Biochemist: What is the starting design, and how does it sit on its target?

Structural biologist: It is a 63-residue helical minibinder that lays its first and third helices across the strands and nearby loops of a MOSC domain-containing protein from Alphaproteobacteria. Nothing here is measured: structures and binding effects alike are computational predictions.

Biochemist: The target sequence is: MRVERITRYPVKGLTGELMDVVDIAAGDGLPHDRRFAFAQGDSPFDPAAPAWMQKRHFACLMANAGIAAIRSAYDPVTGMLLLMAPGFPHLAVDLALPGDRDRAAAWMTAYLGPEARGSLRLAEAPGHAFTDIAAKAVSIIGLSSVKALSEKVGMELDPVRFRANILFSGAAPFAELGWVGREFLVGGTRMKIFKRTQRCPATEVNPETAERDAKPQKWLRDHYGHADMGVYAEVLEGGRIAVGDAMEPVQAELLG

The starting binder is: MKIFEKLIDVVKEFGKDHGLDEEVEKVIKKYEEKKKKAKNSEEKKEVFIELFEYYEELKKRNQ

Which residues meet?

Structural biologist: In helix 1, binder I3 rests on target A73, D75, M80, L81 and L82. In helix 3, binder F48 and F52 cover target L82 and A92, while binder K45 forms a salt bridge with target D94.

Biochemist: Each round is compared with the best design so far, the incumbent. What does I3K do?

Structural biologist: It is computed to be unfavorable. The binder shifts pose, and the lysine bridges to target D94 and hydrogen-bonds to the backbone of T78, abandoning A73, D75, L81 and L82. The polar gains apparently cannot repay the lost packing, so isoleucine stays.

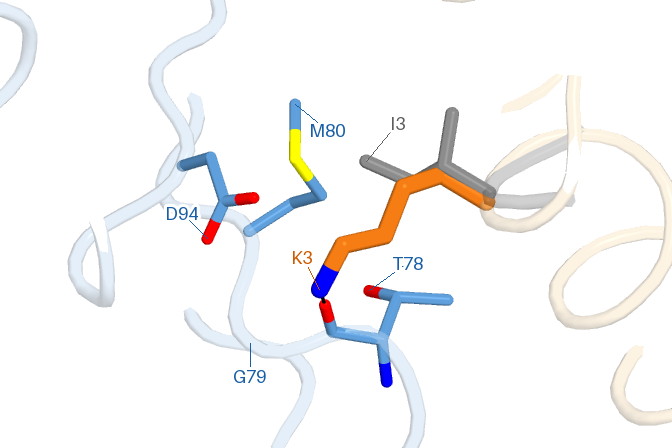
I3K near target T78, M80 and D94, with the old binder laid onto the new pose; old side chains are gray, new ones orange and target residues blue. Dashes in these pictures mark polar contacts in a single prediction; some don't hold up in repeat predictions, and the text doesn't count them.

Biochemist: And S41A, in helix 3?

Structural biologist: That substitution is computed to be favorable and enters the incumbent. Both side chains touch target V77, but alanine plausibly suits a nonpolar neighbor, and a helix, better than serine. Binder K2 also picks up target E17.

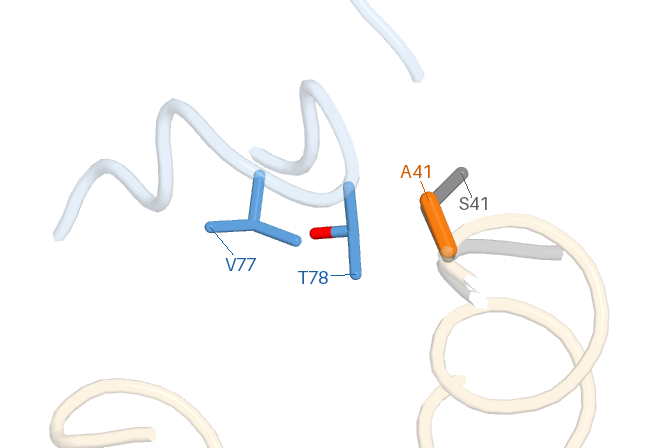
S41A beside target V77 and T78.

Biochemist: What about L7R, in helix 1?

Structural biologist: The computed effect is strongly unfavorable, so leucine stays. It only grazes target L82, yet arginine leaves no reliable pose. Perhaps the charge disrupts the binder's own core or the nonpolar interface; the contacts cannot say.

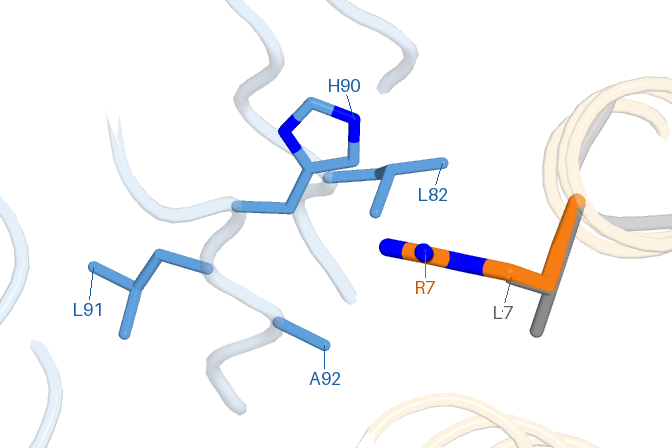
L7R near target L82, H90 and A92, with the variant laid onto the earlier design's pose.

Biochemist: How does A41P fare?

Structural biologist: It is computed to be neutral, and alanine remains. Proline keeps the contact with target V77, and its constrained backbone is probably tolerated this near the start of the helix.

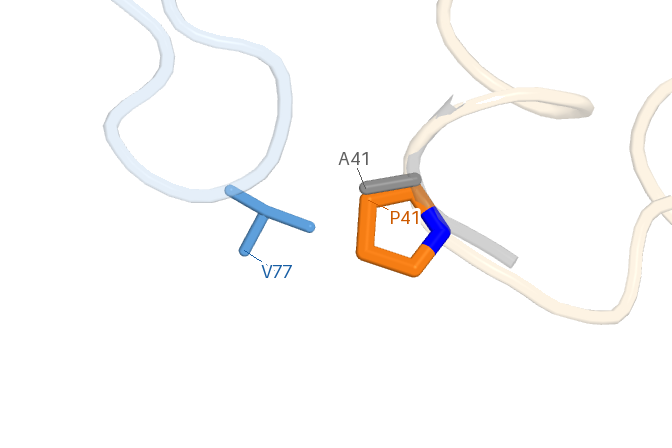
A41P beside target V77.

Biochemist: What happens with F48H?

Structural biologist: It is computed to be strongly unfavorable and is dropped. Phenylalanine spans target M80, L82 and A92, whereas histidine keeps only M80. Binder K6 and L7 settle against target L82, and binder K2 loses its hydrogen bond to the backbone of target L18. A smaller, polar ring seems a poor cover for this hydrophobic patch.

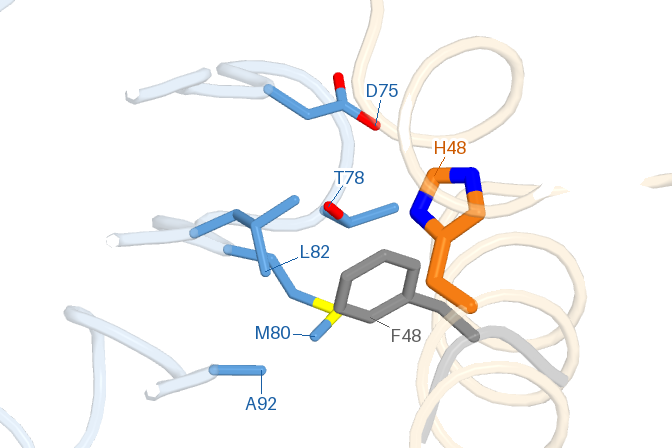
F48H with target M80, L82 and A92.

Biochemist: And next door, I49V?

Structural biologist: No real change is computed, so isoleucine stays. Valine still reaches target M80, suggesting that the extra carbon contributes little.

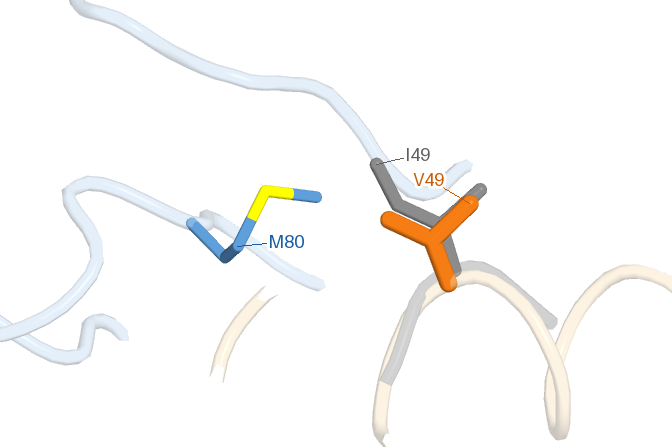
I49V against target M80.

Biochemist: What does F48L+I49F+Y55N give?

Structural biologist: The set is computed to be strongly unfavorable and is discarded. Binder L48 loses target L82 and A92, and N55 hardly reaches target H90, where tyrosine rested. Binder F49 adds target A92, and binder E13 bridges to target R71, evidently without compensating. The loss at position 48 echoes histidine's, but no single substitution can be blamed.

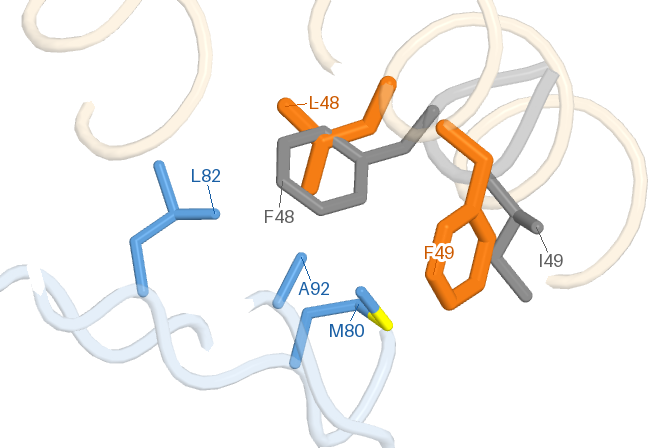
F48L+I49F with target M80, L82 and A92.

Biochemist: What about M1D, at the N-terminus?

Structural biologist: This is computed to be favorable and joins the incumbent. The contacts do not explain it: methionine lies on target T78, while aspartate has no steady partner and sits near the like-charged target D75. A negative charge might stabilize the start of helix 1.

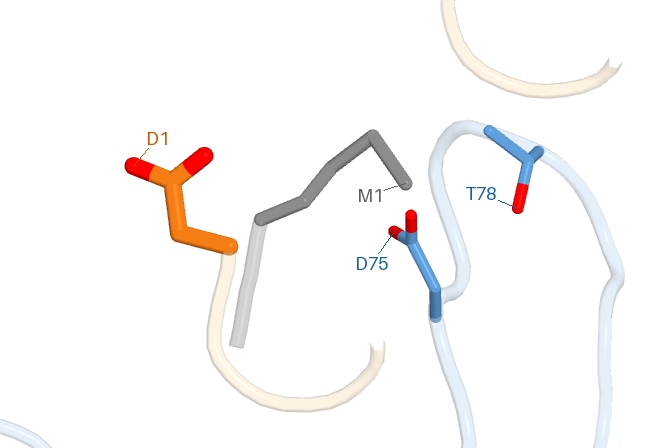
M1D near target D75 and T78.

Biochemist: And I3L?

Structural biologist: The computed result is unfavorable, so isoleucine is retained. Leucine keeps target A73, D75, M80 and L82 but misses L81. As the two are isomers, shape presumably matters here along with hydrophobicity.

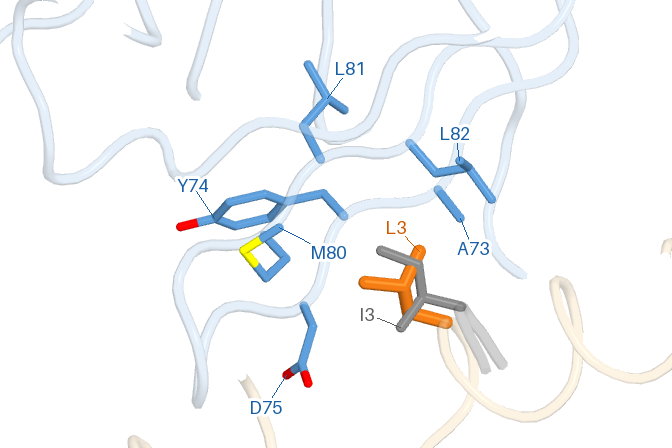
I3L among target A73, D75, M80, L81 and L82.

Biochemist: How does K6L+V10G+E23Q turn out?

Structural biologist: Together they are computed to be favorable, and all are carried forward. Binder K6 touches target A73 and M84; leucine instead meets R71, S72, L82 and M84, plausibly extending the hydrophobic cover. Glycine at binder position 10 gives up valine's contact with target H90 and only skims M84, while position 23, in helix 2, has no steady contact either way. Binder E13 gains a salt bridge to target R71, and binder K2 loses its hydrogen bond to target L18. The credit belongs to the set.

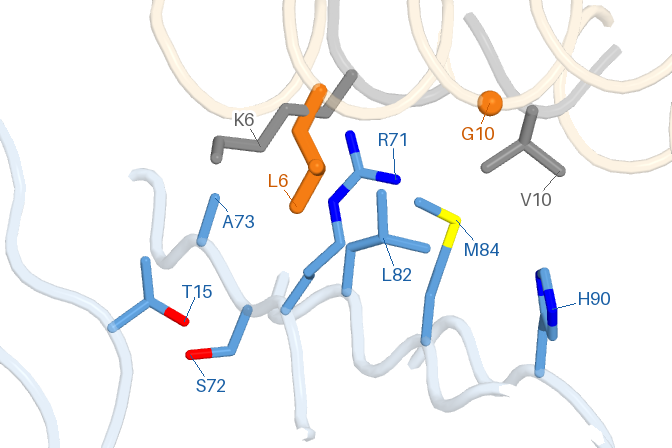
K6L+V10G with target R71, S72, A73, L82, M84 and H90.

Biochemist: What does K2R change?

Structural biologist: It is computed to be neutral, so lysine remains. Arginine keeps target E17 and adds a hydrogen bond to the backbone of G16, which may be worth little where water competes for it.

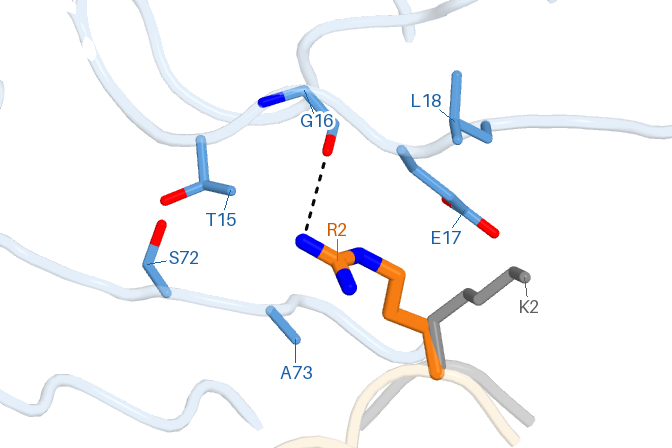
K2R near target G16 and E17.

Biochemist: And L6F+A41V+F48L?

Structural biologist: A strongly unfavorable effect is computed, and none is kept. Binder F6 trades target R71 and M84 for A73, V41 only brushes target V77 and T78, and L48 again holds just target M80. Binder L7 gains target L82, but the bridge from binder E13 to target R71 disappears. Several sites weaken together, so the cause is unresolved.

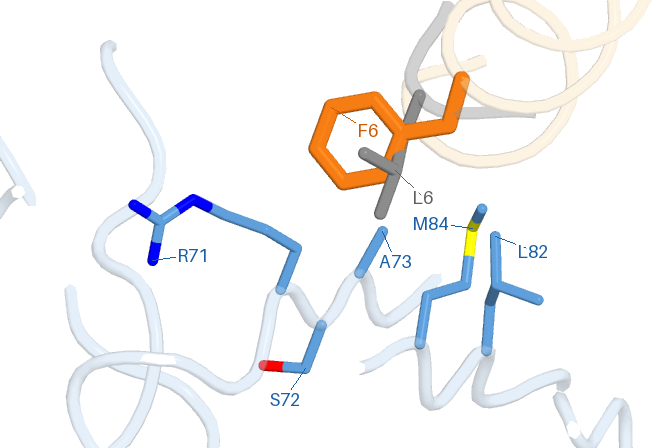
L6F with target R71, S72, A73, L82 and M84.

Biochemist: What about I3V?

Structural biologist: It is computed to make little difference, and isoleucine stays. Valine swaps target L81 and L82 for Y74, while binder L7 takes up target L82 and binder K2 regains its hydrogen bond to target L18. Since valine also misses L81, that loss alone cannot explain leucine's result. The beta-branching shared by valine and isoleucine may be what fits.

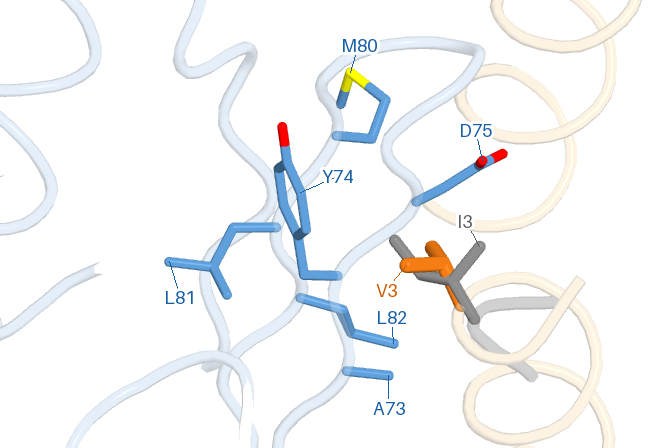
I3V among target A73, Y74, D75 and M80.

Biochemist: How does L6N do?

Structural biologist: It is computed to be strongly unfavorable, so leucine is kept. Asparagine touches target R71 and A73 but loses S72, L82 and M84. This lone substitution suggests that position 6 needs nonpolar reach, which even the original lysine partly supplies through its long stem.

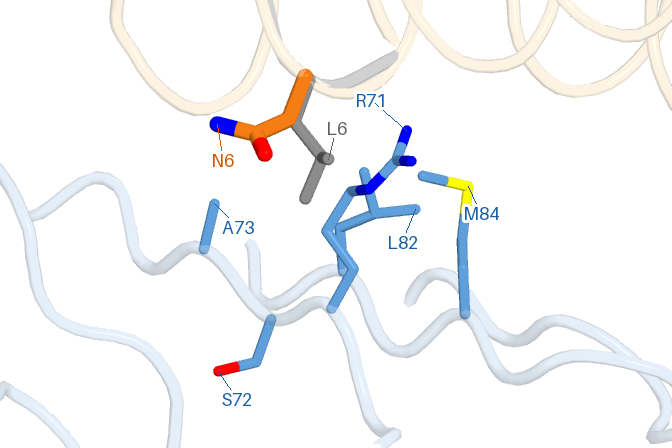
L6N with target R71, S72, A73, L82 and M84.

Biochemist: And Y55R, in helix 3?

Structural biologist: The computed effect is neutral, and tyrosine remains. Arginine also lies against target H90, its long chain and flat guanidinium group perhaps standing in for the ring.

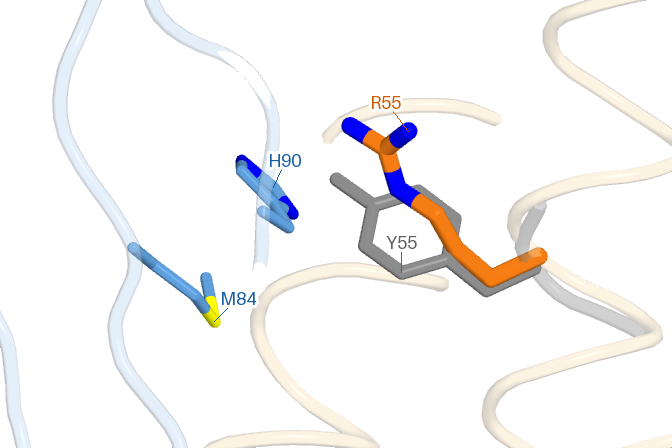
Y55R near target M84 and H90.

Biochemist: What comes of D1M+G10A+K16F?

Structural biologist: The combination is computed to be neutral and is not adopted. Binder M1 removes the like-charge pairing with target D75 and makes a backbone hydrogen bond with target G16. Binder A10 rests on target M84, and position 16 still lacks a steady partner. Binder K2 bridges to target E17, but binder K45 loses packing against target D94. Gains and losses may cancel.

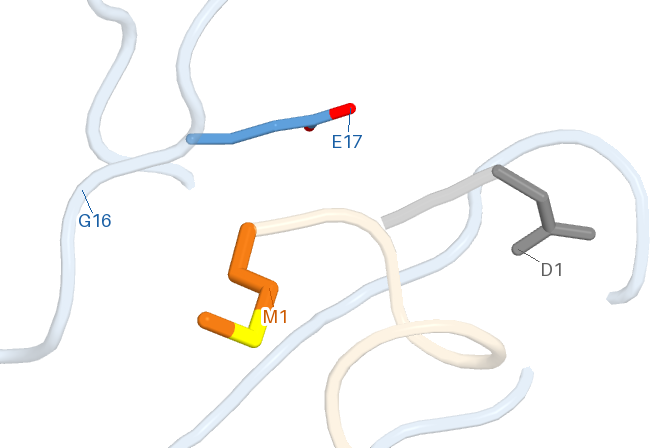
D1M near target G16 and E17, with the old binder laid onto the new pose.

Biochemist: Which design is best overall?

Structural biologist: The incumbent carrying M1D+K6L+V10G+E23Q+S41A, which is computed to be far more favorable than the start, with a confidently predicted interface. Its sequence is: DKIFELLIDGVKEFGKDHGLDEQVEKVIKKYEEKKKKAKNAEEKKEVFIELFEYYEELKKRNQ

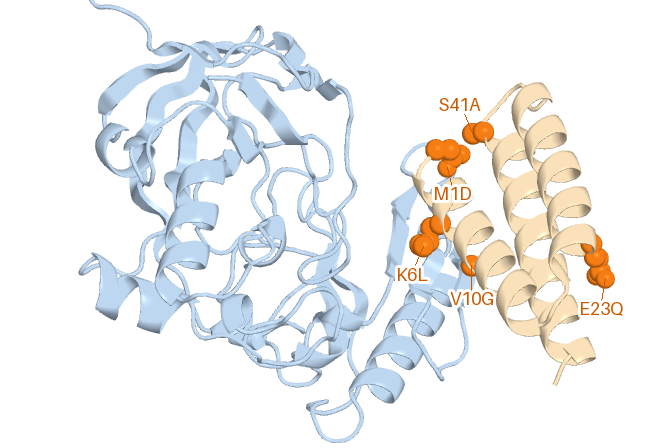
The final complex, with the target pale blue, the binder pale orange and side chains that differ from the start as orange spheres.

Biochemist: So what does this target want from a binder?

Structural biologist: The predictions favor hydrophobic cover over target M80, L82, M84 and A92. That means beta-branched isoleucine or valine at binder position 3, leucine at 6 and phenylalanine at 48. Binder F52 and the salt bridges from binder K45 and E13 to target D94 and R71 also line the interface, though none of those residues is varied.

The periphery looks more tolerant: binder position 41 takes alanine or proline, 49 isoleucine or valine, 55 tyrosine or arginine, and 2 lysine or arginine. Aspartate is favored over methionine at 1 when changed alone.

The predictions argue against lysine or leucine at 3, asparagine at 6, arginine at 7 and histidine at 48; leucine at 48 is suspect too, though seen only in combinations. Above all, they favor keeping the nonpolar patch covered over trading that cover for polar contacts.